# Mutating an antibody Fv against a DUF6881 domain-containing protein

The target is a DUF6881 domain-containing protein from Alphaproteobacteria.

Target sequence: MAEHSYIRVRWLHTSPDDPVDLWSELDADREEVRKVEIWSDGRVGYASIAGEVGGTCLGEVPVPALHEINLVPQFQAETITNADFEMCWIDAIRRD

Starting Fv, numbered sequentially along each chain: VH: EVQLVQSGAEVKKPGSSVKVSCKASGGSFRLLSISWVRQAPGQGLEWMGGIVPILGIINYAQKFQGRVTITADESTSTAYMELSSLRSEDTAVYYCARRPYIVNSRWSWGQGTLVTVSS VL: NFMLTQPHSVSESPGKTVTISCTRSSGSIRSYYVYWYQQRPGSAPTTVIYRSMYRPSGVPDRFSGSIDSSSNSASLTISGLKTEDEADYYCQSFERRKFYYVFGGGTKLTVL

Structure prediction before any mutation:
């Protein structure tokens, strides 16, 4: 009964307003339940059902299949492990 | 980078329908969420509804439920909003707005389409 | 459904500071980010604050956003007011996991 999946999306752009690296935990319906965003200057935001920090929020709709994301040249999406996500999450919280 | 270009102004009679188009260019239509917002003369902004084409997700504000239909055509990168049973109070500027929904991005707005409902 | 309530109008002199409130009727302001839009006559709205407190590139640093959990409200603050700031201002928010947005009623800012 695998309930959650973990993904990383790199976003190729030059705007300082938007993150360049997005790490997400998805439930069985592919709704975001935790998220870490990283900006090019090293700023980090994180979000969960319990709250949001650093301008990061959970999405309003499910995340599409990774192959759909990867059809857009500015995005590079991949599956990651629970352990990979947890390391990123712990690092984000500690920086707060 | 993605620009939204809306169809031109329309004059309609009460009881008829209007269908406004919103063509996305300069980027990927695939991962957009697209919302429709209207503004009657001298009035505020009202969210009418929106669509996430890749997921087939559509939602409408309760005020417009039953009169508004929002659709999208990925092959032409165009979203549509159709409002039926028009009344004089539907005279307004109708905007589309979009953002890439998998990233934390701001809305970008189309130029607006004036719809005038008069006899 | 929830509502966002703004004052209908505010006015202040050039060089002074104005604050426009946006009160959320249900759901915590801390849990749902507020976006602020400026609209000049005849133009589409533009974003001046996103995610309650962040300013897009190109927006003057005299624009700032804040939240207040005790009153369940967000605020847009404009310091060093200029005549070019005269516009309508709208707050916007949502509910998580719903594809649904609400605008405040709008505030007309007059710079006297």
């Amino acid at each position: 009964m695998a309930e959650h999946s973990y993904i990383r999306v790199r976003w190729l752009h030059t705007s300082p307003d938007d993150p360049v690296d997005l790490w997400s935990e998805l439930d069985a319906d592919r709704e975001e339940v935790r998220k870490v965003e990283i900006w090019s200057d090293g700023r980090v935001g994180y979000a969960s059902i319990a709250g949001e920090v650093g301008g990061t929020c959970l999405g309003e709709v499910p995340v599409p299949a990774l192959h759909e994301i990867n059809l857009v040249p500015q995005f590079q999406a991949e599956t990651i492990t629970n352990a990979d996500f947890e390391m990123c999450w712990i690092d984000a919280i500690r920086r707060d | 980078e993605v620009q939204l270009v809306q169809s031109g102004a329309e004059v309609k009679k009460p009881g008829s329908s209007v269908k406004v188009s919103c063509k996305a260019s300069g980027g990927s239509f695939r991962l957009l969420s697209i919302s429709w917002v209207r503004q009657a003369p001298g009035q505020g902004l009202e969210w009418m509804g929106g669509i996430v084409p890749i997921l087939g997700i559509i939602n409408y504000a309760q005020k417009f439920q039953g009169r508004v239909t929002i659709t999208a055509d990925e092959s032409t990168s165009t979203a549509y909003m159709e409002l039926s049973s028009l009344r004089s109070e539907d005279t307004a500027v109708y905007y589309c707005a979009r953002r890439p929904y998998i990233v934390n991005s701001r809305w970008s707005w189309g130029q607006g389409t004036l719809v005038t409902v008069s006899s | 459904n929830f509502m966002l309530t703004q004052p209908h109008s505010v006015s202040e002199s050039p060089g002074k500071t104005v604050t426009i409130s946006c009160t959320r009727s249900s759901g915590s302001i801390r849990s749902y980010y507020v976006y602020w839009y400026q609209q000049r006559p005849g133009s589409a709205p533009t974003t001046v604050i996103y995610r309650s407190m962040y300013r897009p590139s190109g927006v003057p640093d005299r624009f700032s956003g804040s939240i207040d959990s005790s009153s369940n409200s967000a605020s847009l603050t404009i310091s060093g007011l200029k005549t070019e700031d005269e516009a309508d201002y709208y707050c916007q928010s949502f509910e998580r996991r719903k594809f649904y947005y609400v605008f405040g009623g709008g505030t007309k800012l007059t710079v006297l």

All structures and binding effects here are computed, not measured, and may be mistaken.

## Design 1: VL F94N

With VL F94N applied, predicted binding is enhanced. In CDR-L3, Phe94 only grazes target Glu60, whereas asparagine hydrogen-bonds to it. An amide probably suits this carboxylate better than a nonpolar ring does. This design becomes the incumbent, on which further mutations are made.

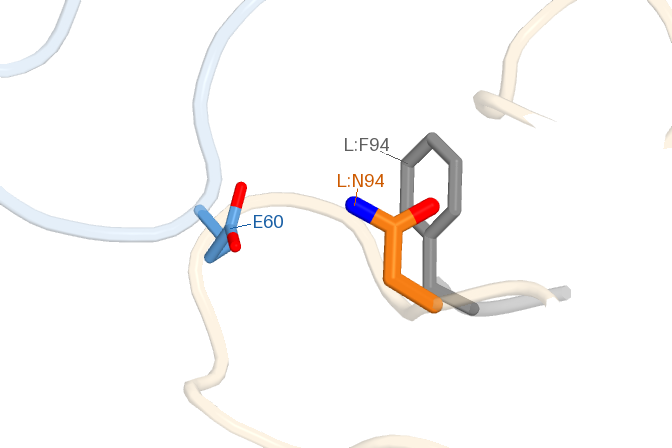
VL F94N beside target Glu60, with the old side chain gray, the new one orange and target residues blue. Each close-up shows one of several predicted models, with close polar atoms joined by dashes; the discussion ignores those that don't recur across predictions.

## Design 2: VH I54V and N104H

With VH I54V and N104H in place, the Fv is expected to bind better. In CDR-H2, the smaller valine keeps contact with target Glu68 and adds Pro64. In CDR-H3, histidine trades asparagine's hydrogen bond to target Lys35 for packing and hydrogen bonding with Glu60. Either could be responsible, and both carry forward.

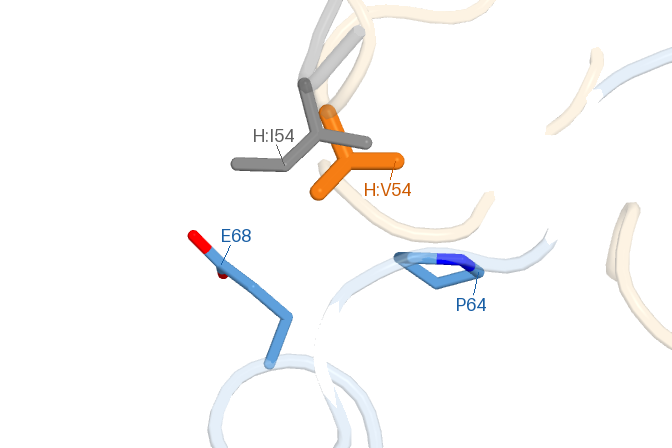
VH I54V with target Pro64 and Glu68.

## Design 3: VH V54E and Y101W

With VH V54E and Y101W, modelled binding is weaker than the incumbent's. Glutamate replaces valine's packing with a negative charge near target Glu68, which probably repels it. In CDR-H3, tryptophan still rests on target Val61 and Pro64 but loses tyrosine's hydrogen bond to the Pro62 backbone. The salt bridge from VH Arg106 to target Asp17 also disappears. Both mutations are dropped.

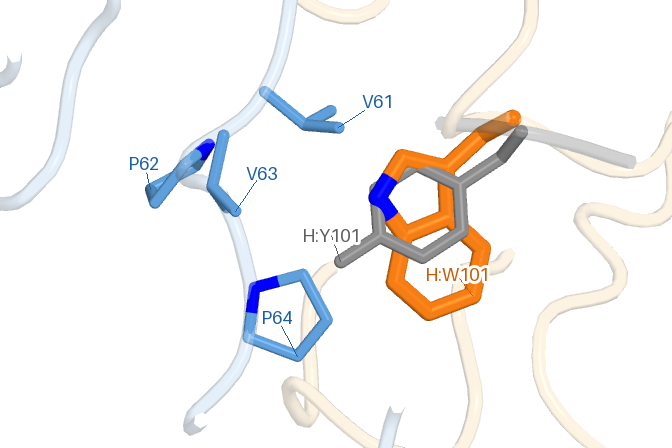
VH Y101W along target Val61 to Pro64.

## Design 4: VH V52A

For the VH V52A variant, predicted affinity stays level. This CDR-H2 valine only brushes target Val61, so little seems lost when alanine makes no lasting contact. The incumbent stays.

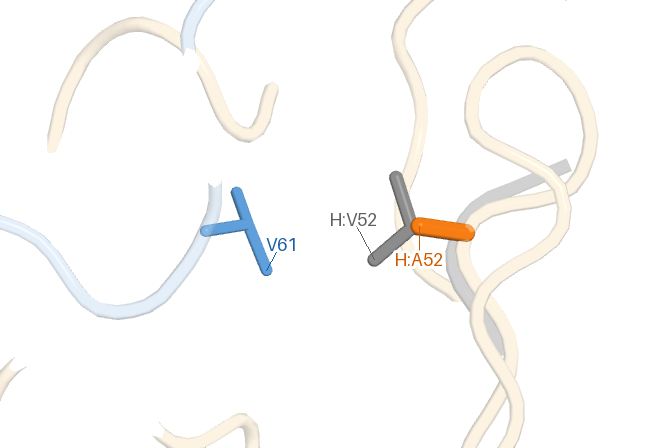
VH V52A near target Val61.

## Design 5: VL S31M and R97Y

With VL S31M and R97Y applied, computed binding is maintained. In CDR-L1, methionine swaps a hydrogen bond to target Glu52 for packing against Gly51. In CDR-L3, tyrosine loses a salt bridge to target Asp27 but keeps hydrogen bonds to the Glu32 and Gly59 backbones, which may matter more than the charge. Neither is kept.

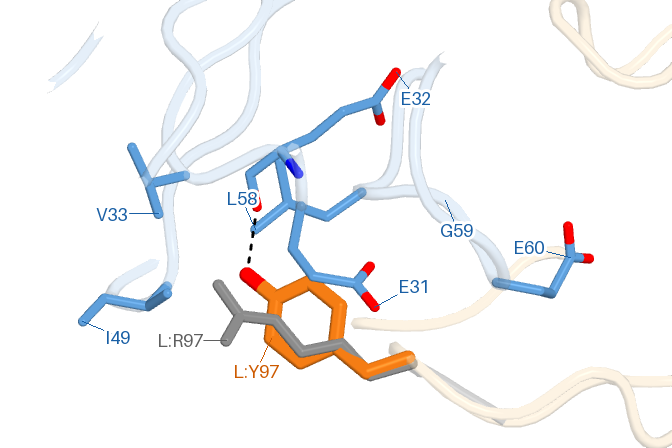
VL R97Y with target Glu31, Glu32 and Gly59.

## Design 6: VL R96V and F99H

With VL R96V and F99H in CDR-L3, the Fv is expected to bind worse. Valine gives up arginine's salt bridge to target Glu52 and its contact with Leu58, while histidine lies against Val61 as phenylalanine does. VH Arg106 also loses its bridge to target Asp17, so the cost may be spread across the interface. Both are discarded.

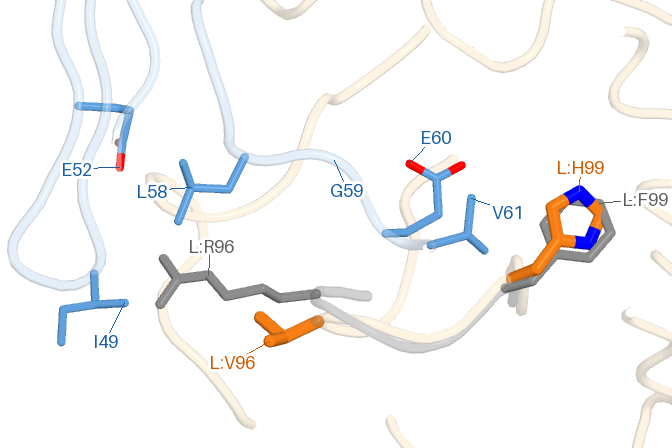
VL R96V and F99H with target Glu52, Leu58 and Val61.

## Design 7: VH P100I and VL S31R

With VH P100I and VL S31R in place, predicted binding is stronger than the incumbent's. In CDR-H3, proline contacts target Trp11, whereas isoleucine meets Phe75, a natural hydrophobic partner. Arginine turns serine's hydrogen bond with target Glu52 into a salt bridge and reaches the Ile49 backbone. Both join the incumbent, their separate contributions unknown.

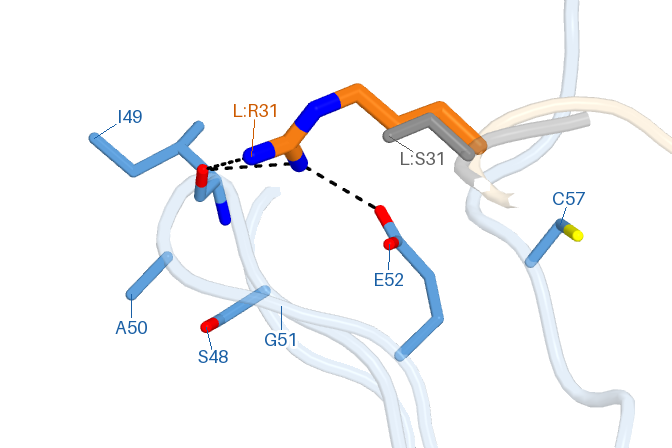
VL S31R with target Ile49 and Glu52.

## Design 8: VL R51N

For the VL R51N variant, computed affinity holds steady. This CDR-L2 position loses its salt bridge to target Glu37, but asparagine hydrogen-bonds to the Gly55 backbone and sits against Gly55 and Cys57. These contacts, with new ones from VL Tyr33, may compensate. The incumbent stands.

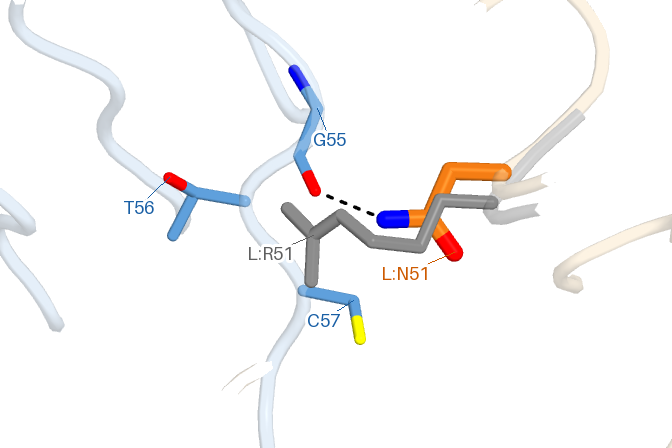
VL R51N near target Gly55, Thr56 and Cys57, with the old binder laid onto the new pose.

## Design 9: VL Y32N and Y54F

With VL Y32N and Y54F applied, modelled binding is unchanged. Either residue at VL 32 only skims target Cys57. In CDR-L2, removing the tyrosine hydroxyl exchanges hydrogen bonds to target Arg43 and Gly54 for packing against Trp39 and Gly55, apparently an even trade. Neither carries forward.

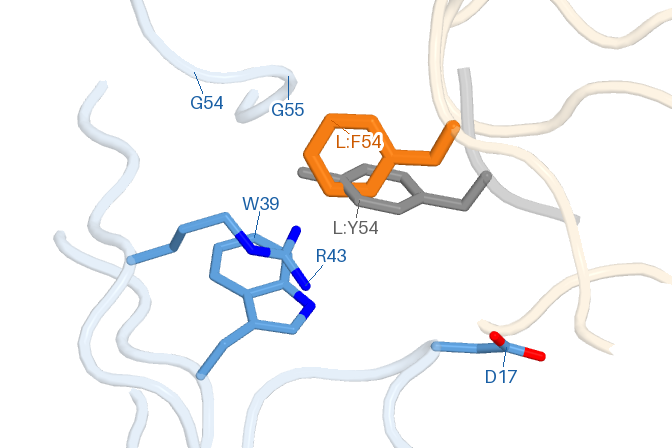
VL Y54F among target Trp39, Arg43, Gly54 and Gly55.

## Design 10: VL R30S and F99K

With VL R30S and F99K in place, the Fv is expected to bind about as well. In CDR-L1, serine loses arginine's hydrogen bond to the target Glu52 backbone, while in CDR-L3 lysine loosens the contact with target Val61. New VH packing against target Pro62 and Pro64 may offset this. The incumbent remains.

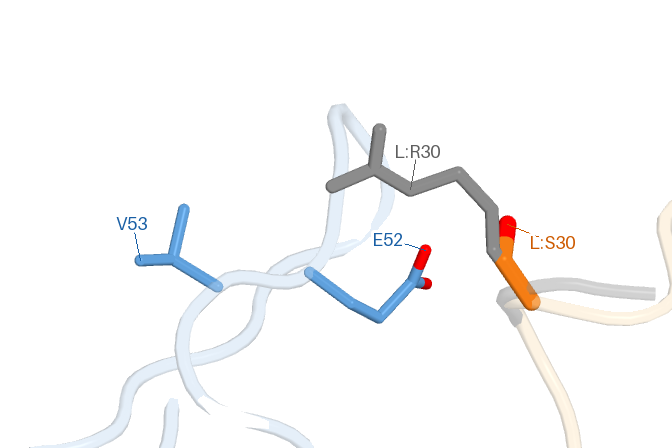
VL R30S near target Glu52 and Val53.

## Design 11: VL R31S and N94F

With VL R31S and N94F, predicted binding roughly matches the incumbent's. Serine gives up the salt bridge to target Glu52. VL Asn94 by now hardly reaches target Glu60, and phenylalanine finds Cys57 instead. Both restore starting residues, suggesting that a mutation's value shifts as its surroundings change. Neither reversion is kept.

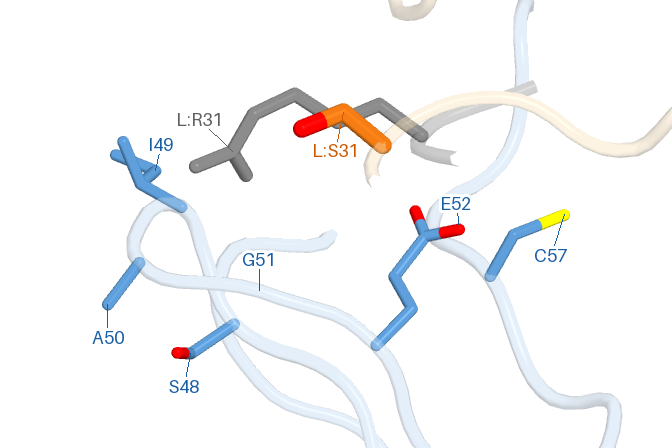
VL R31S with target Ile49 and Glu52.

## Design 12: VL M53L and F99Y

For the VL M53L and F99Y variant, modelled affinity stays level. Leucine in CDR-L2, like methionine, sits at the fringe of target Gly55, and tyrosine preserves the ring contact with Val61. These conservative swaps leave the incumbent in place.

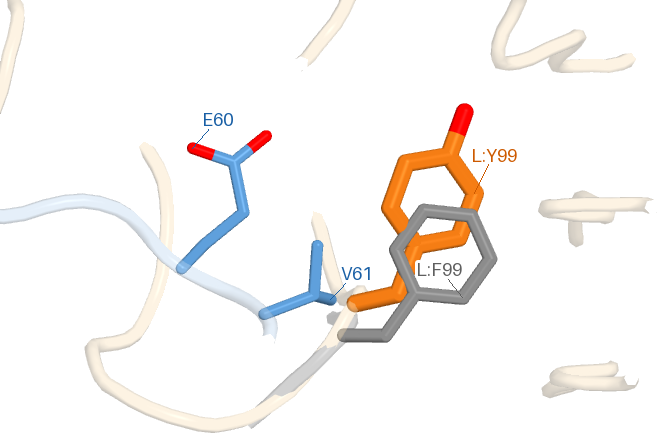
VL F99Y beside target Glu60 and Val61.

## Design 13: VL R30F and R51Y

With VL R30F and R51Y applied, predicted binding is reduced. Phenylalanine loses the hydrogen bond to the target Glu52 backbone, and tyrosine replaces the Glu37 salt bridge with packing against Gly55. VL Arg31 also loses its bridge to target Glu52. Small polar residues are tolerated at both positions, so ring bulk is a likelier cause than lost charge. Both are dropped.

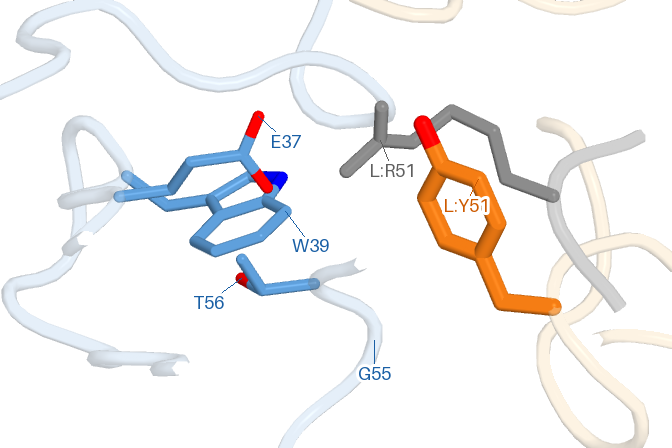
VL R51Y with target Glu37, Trp39 and Gly55.

## Design 14: VL Y33S and F99Y

With VL Y33S and F99Y in place, the Fv is expected to bind much the same. In CDR-L1, serine loses packing against target Thr56 and Cys57 and a hydrogen bond to the Cys57 backbone. VL Tyr99 still covers target Val61. The contacts do not explain why the losses are tolerated. The incumbent stays.

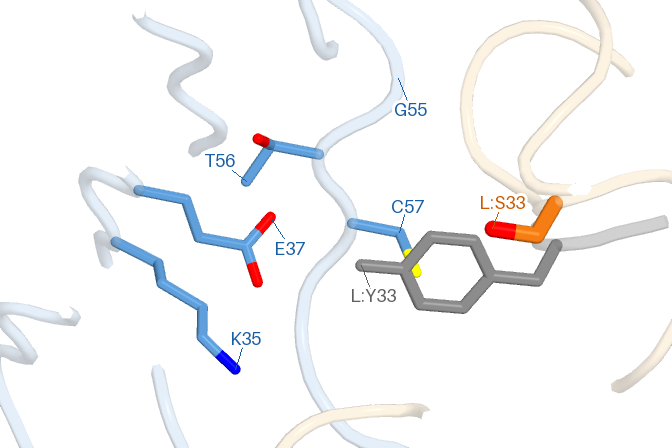
VL Y33S near target Thr56 and Cys57.

## Design 15: VL R30D and Y32N

With VL R30D and Y32N, computed binding is stronger than the incumbent's. Direct contacts do not explain it: aspartate loses the hydrogen bond to the target Glu52 backbone, and asparagine, like tyrosine, scarcely meets Cys57. The loops may settle differently, since VL Arg31 and Arg96 gain hydrogen bonds to the backbones of target Ala50 and Ile49, respectively. Both mutations carry forward.

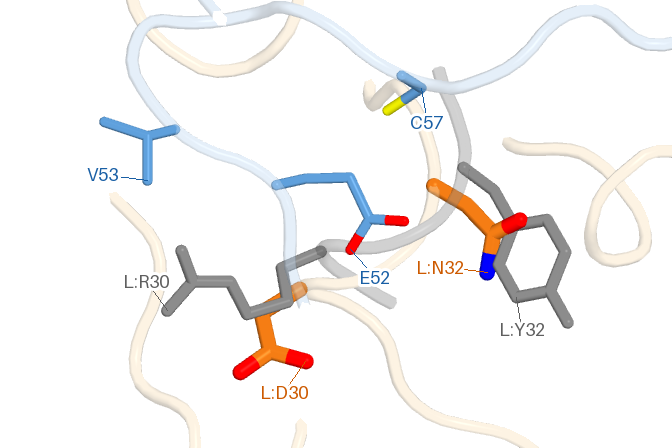
VL R30D and Y32N with target Glu52, Val53 and Cys57.

## Design 16: VL Y54F and F99K

For the VL Y54F and F99K variant, predicted affinity falls. Phenylalanine leaves target Arg43 and Gly54 for Trp39, losing a backbone hydrogen bond, while lysine makes firmer contact with Val61. Each appears in an earlier neutral design, so context probably matters. Here VH Arg106 loses target Asp17, and VL Asp30 approaches the like-charged target Glu52. Neither is kept.

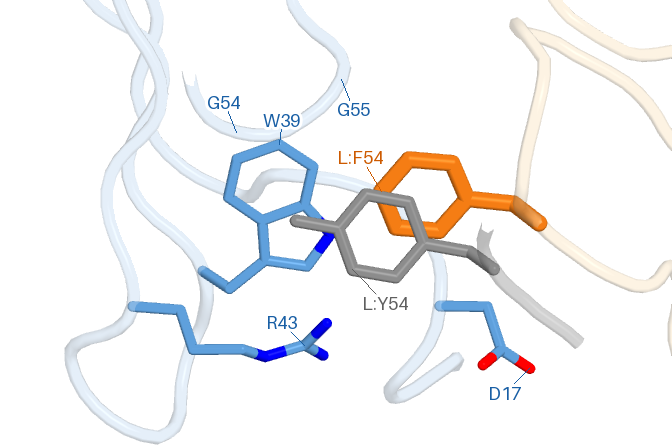
VL Y54F with target Asp17, Trp39, Arg43 and Gly54.

## Design 17: VL R96Y and F99N

With VL R96Y and F99N applied, modelled binding is maintained. Tyrosine loses arginine's bonds to target Ile49 and Glu52, and VL 99 stays peripheral. VL Asn94 regains its hydrogen bond to target Glu60, perhaps compensating, so VL Arg96 appears replaceable here. The incumbent stands.

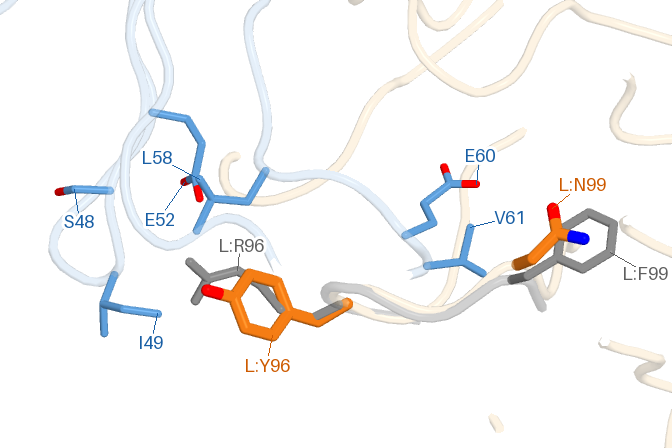
VL R96Y and F99N with target Ile49, Glu52, Glu60 and Val61.

## Design 18: VH V54A and VL R31A

With VH V54A and VL R31A in place, the Fv is expected to bind about equally well. VH Ala54 gives up packing against target Pro64 and Glu68, and VL Ala31 loses the bonds to target Ala50 and Glu52. Added VH packing against target Ile69 and Glu60 may balance this. Neither is adopted.

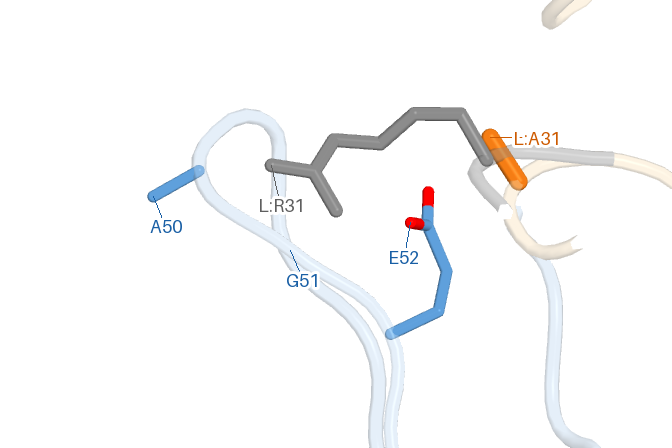
VL R31A near target Ala50, Gly51 and Glu52.

## What this target wants from a binder

Design 15 is the best overall, with predicted binding far better than the starting Fv's and a confidently modelled interface. It carries VH I54V, P100I and N104H, and VL R30D, S31R, Y32N and F94N.

Final sequence: VH: EVQLVQSGAEVKKPGSSVKVSCKASGGSFRLLSISWVRQAPGQGLEWMGGIVPVLGIINYAQKFQGRVTITADESTSTAYMELSSLRSEDTAVYYCARRIYIVHSRWSWGQGTLVTVSS VL: NFMLTQPHSVSESPGKTVTISCTRSSGSIDRNYVYWYQQRPGSAPTTVIYRSMYRPSGVPDRFSGSIDSSSNSASLTISGLKTEDEADYYCQSNERRKFYYVFGGGTKLTVL

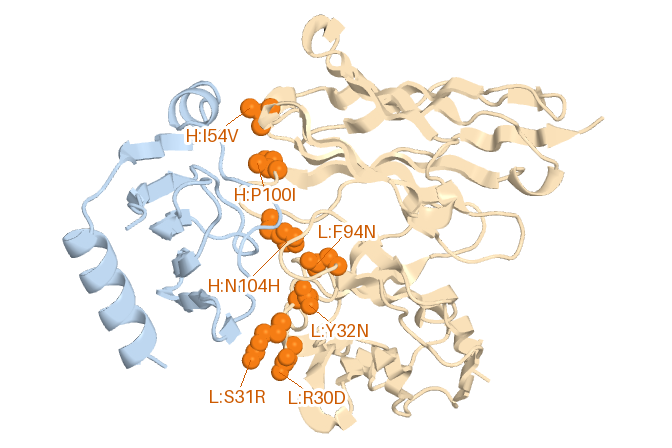
The final complex, with the target pale blue, the binder pale orange and side chains that differ from the start as orange spheres.

The predictions favor hydrophobic VH side chains at 54, 55, 57 and 100 to 103, covering target Trp11, Leu22, Val61, Pro64, Ile69 and Phe75, with VH Tyr101 adding a backbone hydrogen bond.

Around this patch, they favor arginines facing target acids. VH Arg106 is never mutated, but its bridge to target Asp17 vanishes in several designs predicted to be weaker. The bridges from VL 31 and 96 to target Glu52, and from VL 51 to target Glu37, seem more expendable. Small polar residues are favored together at VL 30 and 32, while VL 99 accepts varied side chains.

The predictions disfavor combinations that put an acid beside target Glu68, aromatic rings at both VL 30 and 51, VL Val96 with His99, or VL Phe54 with Lys99.